Q: The target is the LexA repressor DNA-binding domain-containing protein from Lentibacillus.

Target sequence: MQLSDFERKLVTILKHNNKKGKVPSIRELEVRSGHSSDEIQKSVNDLINRNWIEENNGEWIVKNKLF

Starting nanobody: QVQLVESGGGLVQAGGSLRLSCAVSGRPLVNSYVGWFRQAPGKEREFVAGIRLFTGTTYVADSAKGRFTISRDNAKNSVYLQMDSLKPEDTALYYCAATQRGRGPYSTKPEDYDYWGQGTQVTVSS

Folding the sequences together gives this model.
């Protein structure tokens, strides 16, 4: 499965937060990913369509996939 | 730690339109939900419409359906309420409010919202 460097970084951040039961701020995602909120949201929408992430009650949950 | 500032209220004739803005500052979480409420004199606060700030999922109350549209601008962390076909009964003080509950359902209850703006007055004349 091929993810861009940005997509891989984003999935890693979200998966870590999912494991800790934490909801990140958009600012944390911007800082850690190095991308703007608009870029993050577009990438998440794409990752949802590609079945890497699901949206559940406003949270982004990483599905159990291997890189 | 979210701060909310409403703007765009005013006096408008029946059938007219207004666009309200809610600027969201501070550190909103990815699951932040922003709702518009309104309160007419002598009435309780009433849910109008809401949106998940960063995912864009919306809900509009039956009284506003077809006339009001809620949207967001992620780059500006702002939420908008476009109000068309305004009626005198839409006259109220309009508030935006935010909650950051991670796993809660959407809520139309004012007590479920943690952060509130000061309100912007909308007056619709006949």
């Amino acid at each position: 499965m091929q993810l861009s460097d940005f997509e891989r970084k984003l999935v890693t951040i979200l998966k870590h937060n999912n494991k800790k039961g934490k909801v990140p701020s958009i600012r944390e995602l911007e800082v850690r990913s190095g991308h703007s909120s608009d870029e993050i949201q577009k990438s998440v929408n794409d990752l949802i369509n590609r079945n890497w992430i699901e949206e559940n009650n406003g949270e982004w949950i990483v599905k159990n996939k291997l890189f | 730690q979210v701060q909310l500032v409403e703007s765009g209220g005013g006096l408008v004739q029946a059938g007219g339109s207004l666009r309200l803005s809610c600027a969201v500052s501070g550190r909103p979480l990815v699951n932040s939900y922003v709702g518009w409420f309104r309160q007419a004199p002598g009435k309780e606060r009433e849910f109008v419409a809401g949106i998940r700030l960063f995912t864009g999922t919306t809900y509009v109350a039956d009284s506003a359906k077809g006339r009001f549209t809620i949207s967001r601008d992620n780059a500006k962390n702002s939420v908008y309420l476009q109000m068309d076909s305004l009626k005198p009964e839409d006259t109220a003080l309009y508030y935006c409010a935010a909650t950051q509950r991670g796993r809660g359902p959407y809520s139309t209850k004012p007590e479920d919202y943690d952060y509130w703006g000061q309100g912007t007055q909308v007056t619709v004349s006949s």

Residues are numbered sequentially along each chain. Structures and outcomes alike are computed, not measured: a structure prediction model's view of the interface decides how each sequence change is judged. The first design carries two CDR2 mutations, R52K and F54I. How do they alter the interaction between binder and target?

A: The interaction is predicted to be diminished, so the parent sequence stays as it is. In the parent, the binder's R52 lies against target G58, while F54 covers target I26 and Q41. The model places neither K52 nor I54 reliably. Isoleucine is greasy but lacks phenylalanine's flat ring, which may matter here; the pair doesn't show which mutation costs more.

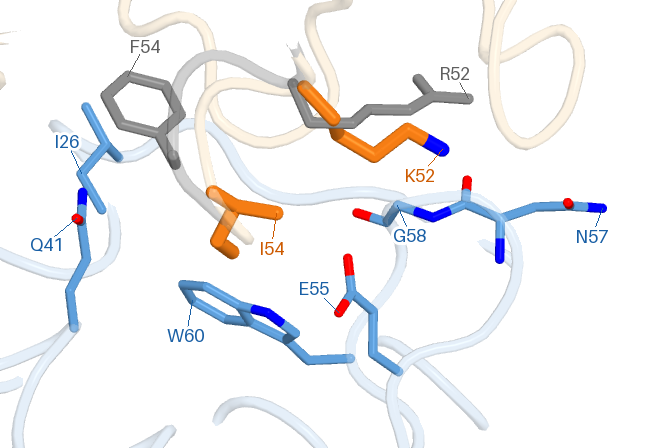
R52K and F54I in close-up, old side chains gray, new ones orange and target residues I26, Q41, E55, N57, G58 and W60 blue, with the variant laid onto the parent's pose. Throughout, dashed lines are the polar contacts of just the one model drawn; the text goes by what most predictions agree on, which may be fewer bonds.

Q: What does P28R in CDR1, together with R103K in CDR3, do to affinity for the target?

A: It is predicted to lower it, and the parent sequence is kept. P28 forms a backbone-to-backbone hydrogen bond with target I26, and R103 only grazes target N57. Neither new residue gets a dependable position. Arginine is long and charged, so it may sit poorly beside greasy I26, though R103K could share the blame.

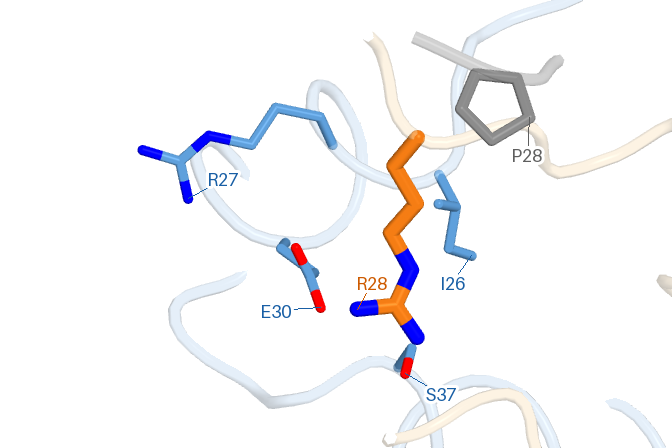
P28R in close-up near target residues I26, R27, E30 and S37, with the variant laid onto the parent's pose.

Q: How should the design with R52S and T57W, both in CDR2, be ranked against the parent sequence in binding the target?

A: Below it, by prediction, so neither mutation is carried forward. R52 rests on target G58; T57 has no lasting contact with the target. The model can't settle where S52 or W57 goes. Serine is too short to replace arginine's reach, which may explain part of the loss, but the bulky tryptophan arrives at the same time.

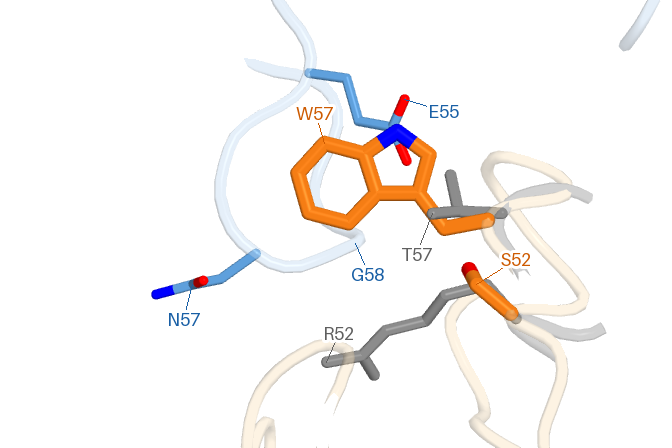
R52S and T57W in close-up near target residues E55, N57 and G58, with the variant laid onto the parent's pose.

Q: True or false: compared with the parent sequence, the CDR1 mutations R27Y and V30S change binding to the target very little.

A: False; binding is predicted to deteriorate, and the parent sequence stands. The binder's R27 makes only slight contact with target S25 and R27. V30 does more: it shares a backbone hydrogen bond with target P24 and sets its side chain against P24 and W60. Neither replacement is placed with confidence. Serine is smaller and more polar than valine, so it probably offers those residues less greasy surface.

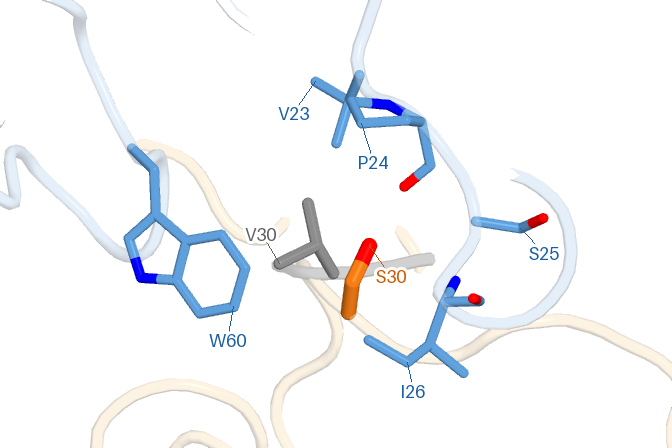
V30S in close-up near target residues V23, P24, S25, I26 and W60, with the variant laid onto the parent's pose.

Q: R52Y and F54Q come next, again in CDR2. How do they alter the interaction?

A: The model expects a weaker interaction, and the parent sequence is retained. R52 loses its place against target G58, and F54 its place over I26 and Q41, with no trustworthy position for either newcomer. Glutamine is polar where phenylalanine is greasy, a likely handicap beside I26. This pair alone can't say how much R52Y contributes.

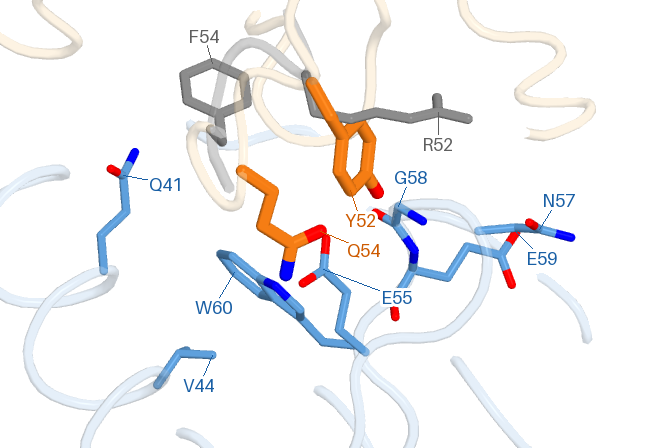
R52Y and F54Q in close-up near target residues Q41, V44, E55, N57, G58, E59 and W60, with the variant laid onto the parent's pose.

Q: Then take R52Y by itself. What does it do to affinity for the target?

A: It is predicted to lower it, so R52 stays in the parent sequence. With F54 intact, this loss belongs to position 52 alone. Arginine sits on target G58; the model finds no sure position for tyrosine. Tyrosine brings an aromatic ring but no positive charge, and the ring doesn't seem to compensate.

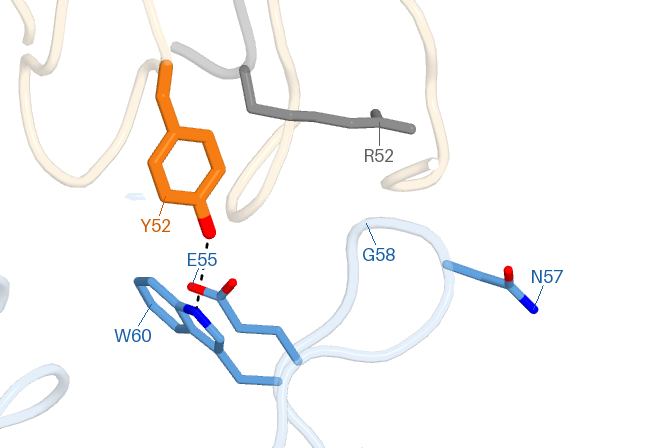
R52Y in close-up near target residues E55, N57, G58 and W60.

Q: How should a design with two CDR3 mutations, G102L and G104T, be ranked against the parent sequence?

A: Above it, by prediction, so both mutations enter the parent sequence. The contacts don't fully explain why. G102 skims target N57 and E59, and L102 still only skims N57; G104 skims N57, and T104 has no steady contact. The gains appear in CDR1, where the binder's R27 meets target S25 and forms a salt bridge with E28, and V30 reaches L29. Replacing two flexible glycines may steady the loop, but neither mutation is tested alone.

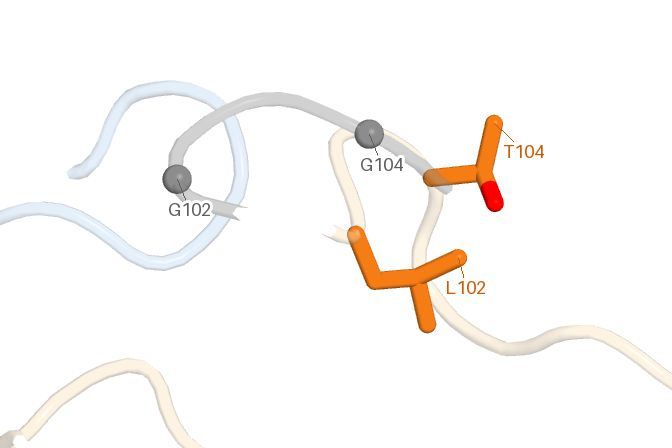
G102L and G104T in close-up, with the old binder laid onto the new pose and no target residue close enough to be drawn.

Q: True or false: on this new parent sequence, F54E changes binding to the target very little.

A: False; binding is predicted to deteriorate by a large margin, and F54 stays. In this parent, F54 nestles among target I26, S37, I40, Q41 and W60. Glutamate has no reliable position there. It is a single mutation, so the loss is its own: a negative charge is probably a poor fit for a largely greasy pocket.

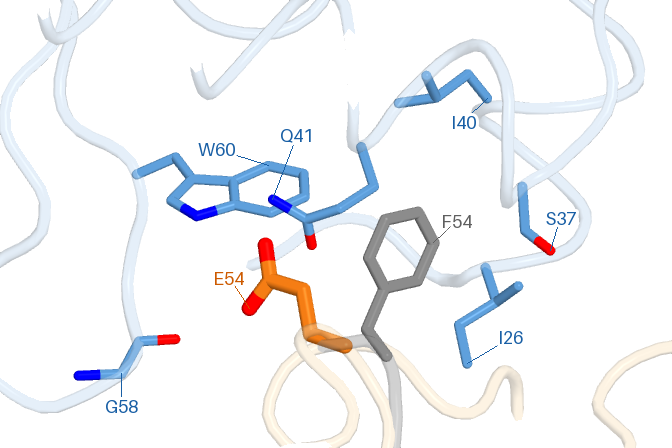
F54E in close-up near target residues I26, S37, I40, Q41, G58 and W60, with the variant laid onto the parent's pose.

Q: How do V30Y in CDR1 and F54I in CDR2 together alter the interaction?

A: They are predicted to diminish it greatly, and the parent sequence is unchanged. V30 has its backbone hydrogen bond with target P24 and touches P24, I26 and L29; F54 fills the pocket just described. Neither Y30 nor I54 is placed dependably. Tyrosine is much larger than valine and may not fit, but the two effects can't be separated.

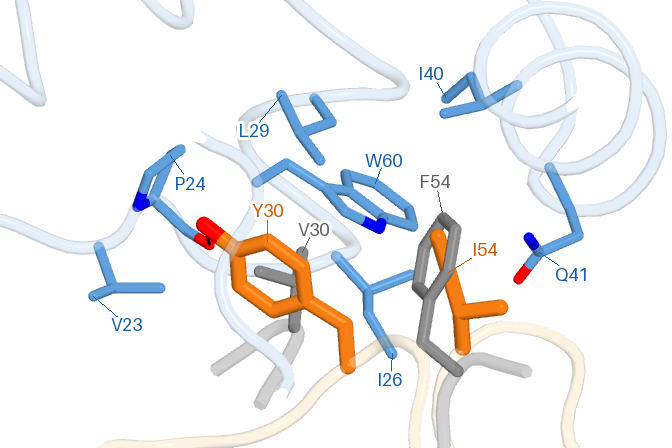
V30Y and F54I in close-up near target residues V23, P24, I26, L29, I40, Q41 and W60.

Q: What does T55G, in CDR2, do to affinity for the target?

A: It is predicted to raise it by a large margin, so G55 joins the parent sequence. T55 has only a fleeting contact with target Q41, and G55 has no steady one. Elsewhere, L29 now meets target P24 and R72, a framework residue, hydrogen-bonds to Q41, while the binder's R27 loses S25 and its salt bridge with E28, and L53 loses I26. That mixed exchange doesn't account for so large a gain; perhaps the small, flexible glycine lets the loop settle better.

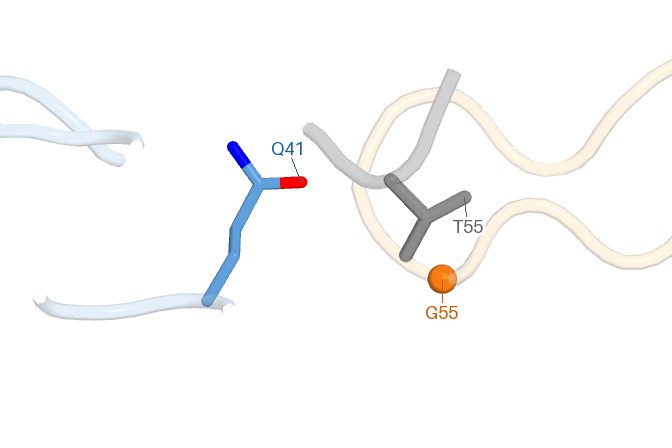
T55G in close-up near target residue Q41.

Q: How should L53F in CDR2 with P105L in CDR3 be ranked against this parent sequence?

A: Far below it, by prediction, so both are dropped. The contacts offer little explanation: L53 only brushes target Q41, and P105 only brushes N57. Neither F53 nor L105 has a trustworthy position. Phenylalanine's extra bulk may disturb the loop, but the pair leaves that open.

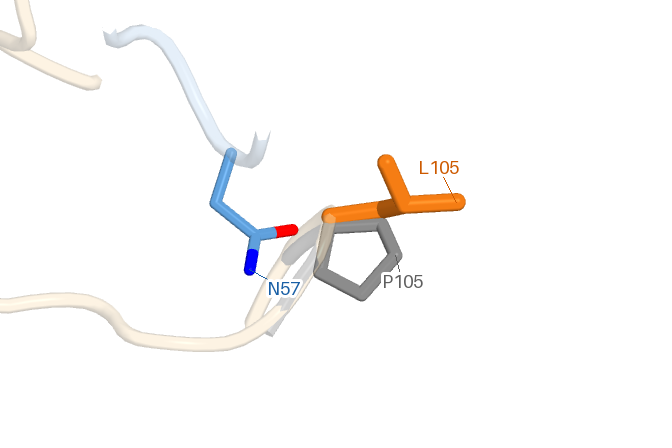
P105L in close-up near target residue N57.

Q: True or false: the neighbouring CDR1 mutations R27N and P28L change binding to the target very little.

A: False; binding is predicted to improve, and both are carried forward. The binder's R27 sits close to the target's own R27, two positive charges that should repel. N27 is neutral and lightly touches target S25. L28 keeps the backbone hydrogen bond with I26 that P28 had, though L29 gives up its contact with P24. Relief of the repulsion is a plausible reason, but P28L isn't tested separately.

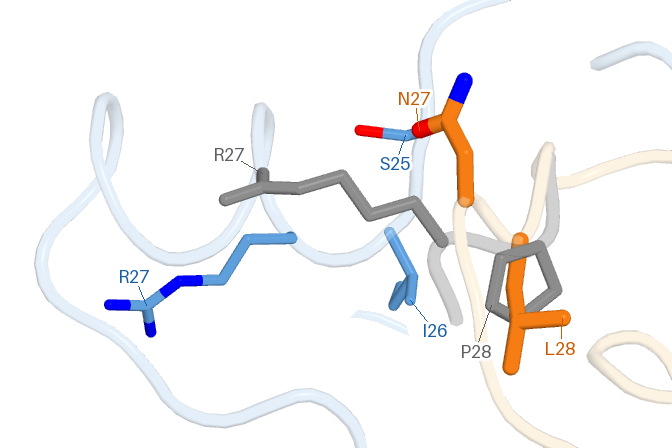
R27N and P28L in close-up near target residues S25, I26 and R27.

Q: How do V30S and R52K alter the interaction in this newest parent sequence?

A: The interaction is predicted to be far weaker, so V30 and R52 remain. V30 bonds through its backbone to target P24 and touches P24, I26 and W60. R52 now uses its side chain to hydrogen-bond to the backbone of N57, and lies against N57 and G58. The model places neither S30 nor K52 reliably. Lysine keeps the positive charge, so charge alone may not be enough at position 52.

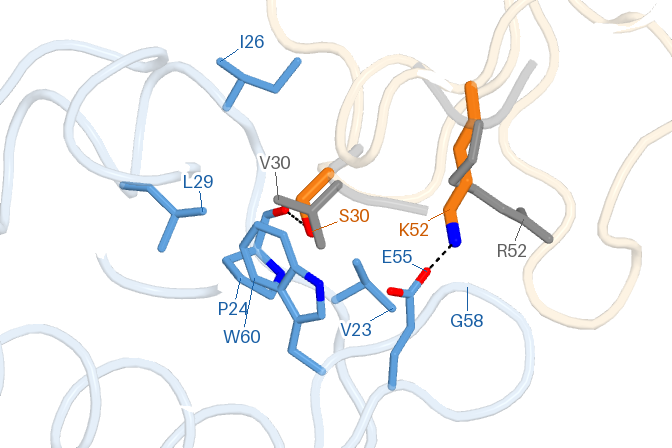
V30S and R52K in close-up near target residues V23, P24, I26, L29, E55, G58 and W60.

Q: What do N27A and L29R, both in CDR1, do to affinity for the target?

A: They are predicted to lower it sharply, and the parent sequence holds. N27's light touch on target S25 disappears with alanine. L29 sits against V23 and S25; R29 keeps V23 but loses S25. A charged arginine is probably less at ease beside greasy V23 than leucine is, though the mutations aren't separated.

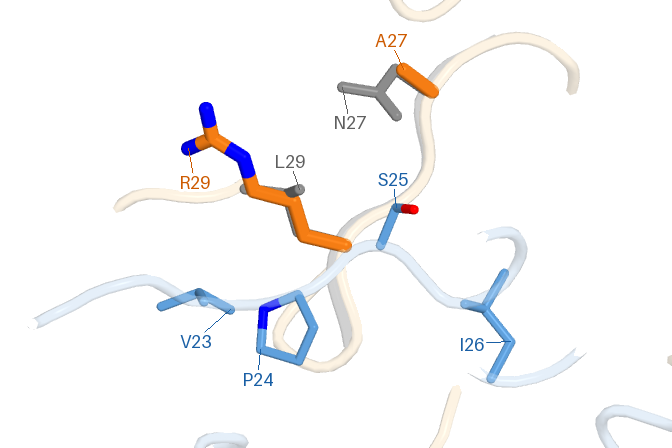
N27A and L29R in close-up near target residues V23, P24, S25 and I26.

Q: How should F54L with R103K be ranked against the parent sequence?

A: Far below it, by prediction, so neither is kept. F54 touches target I26, Q41 and W60; L54 keeps I26 and W60 but loses Q41. K103 preserves the hydrogen bond that R103's backbone makes to N57. V30 even gains L29, and G55 gains a backbone hydrogen bond to Q41, so contacts alone don't explain the size of the drop. Losing the aromatic ring is a reasonable suspect.

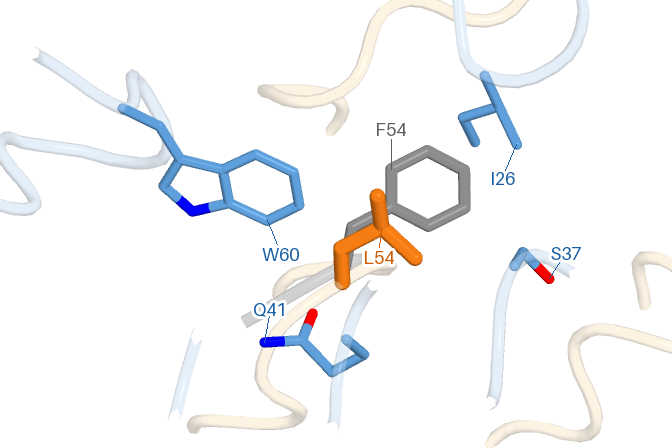
F54L in close-up near target residues I26, S37, Q41 and W60.

Q: True or false: R52I, made alone, changes binding to the target very little.

A: False; binding is predicted to deteriorate by a large margin, and R52 stays. I52 still touches target G58 and picks up E55, but the side-chain hydrogen bond to N57's backbone is gone, along with the contact on N57. Isoleucine can't form such a bond through its side chain, which likely explains much of the loss.

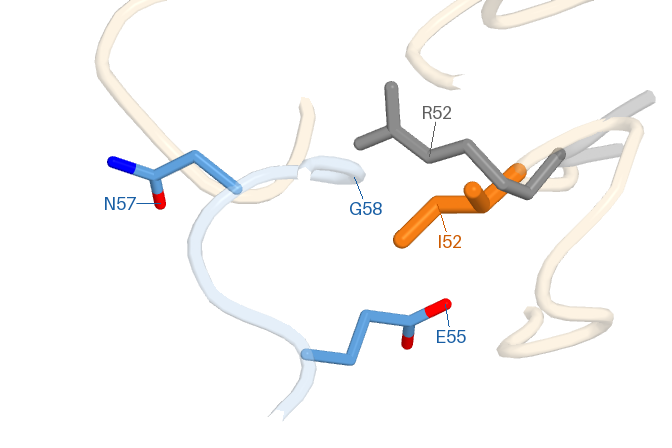
R52I in close-up near target residues E55, N57 and G58.

Q: How do V30N in CDR1 and T104H in CDR3 alter the interaction?

A: They are predicted to diminish it greatly, and the parent sequence is kept. V30 has the backbone bond to target P24 and its contacts with P24, I26 and W60; T104 merely grazes N57. Neither N30 nor H104 is placed with confidence. Asparagine is polar, so it probably suits that greasy patch less well than valine, with T104H's share unknown.

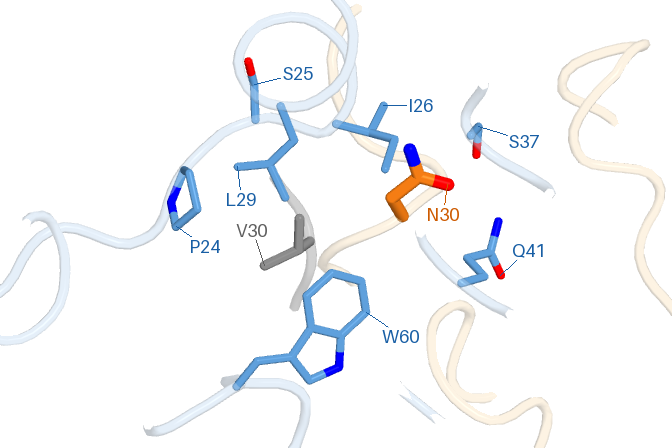
V30N in close-up near target residues P24, S25, I26, L29, S37, Q41 and W60, with the variant laid onto the parent's pose.

Q: Which design is best overall, then?

A: The one carrying G102L, G104T, T55G, R27N and P28L, predicted to bind far better than the starting nanobody.

Final nanobody: QVQLVESGGGLVQAGGSLRLSCAVSGNLLVNSYVGWFRQAPGKEREFVAGIRLFGGTTYVADSAKGRFTISRDNAKNSVYLQMDSLKPEDTALYYCAATQRLRTPYSTKPEDYDYWGQGTQVTVSS

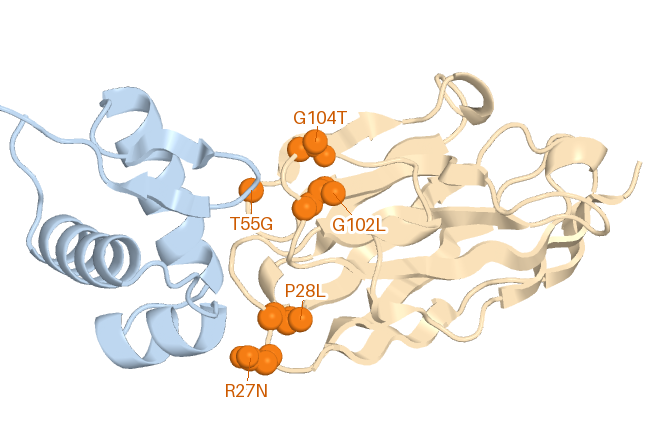
The whole final complex, target pale blue and binder pale orange, with the side chains that differ from the start shown as orange spheres.

Q: What does this target want from a binder?

A: The predictions favor a greasy CDR1 edge and a CDR2 that pairs an aromatic with an arginine. At position 54, keep phenylalanine against I26, Q41 and W60: glutamate fails alone, and isoleucine, leucine and glutamine fail in pairs. At position 52, keep arginine, which reaches N57 and G58: tyrosine and isoleucine fail alone, lysine and serine in company.

At position 30, a compact, greasy valine suits P24, I26 and W60; serine, asparagine and tyrosine all lose, though always beside another mutation. Leucine at 29 looks preferable to arginine, with the same doubt. Near the target's R27, avoid a positive charge at position 27; asparagine there with leucine at 28 is favored as a pair, while arginine at 28 sits in a losing one.

Glycine at 55 is the clearest single gain, though its contacts don't show why. Leucine at 102 and threonine at 104 help together. N31, R72 and N74 also make contacts in the final model, with V23 and G58, Q41, and D38 respectively, but no mutation tests them. R103 bonds to N57 through its backbone, so its side chain's importance remains unsettled.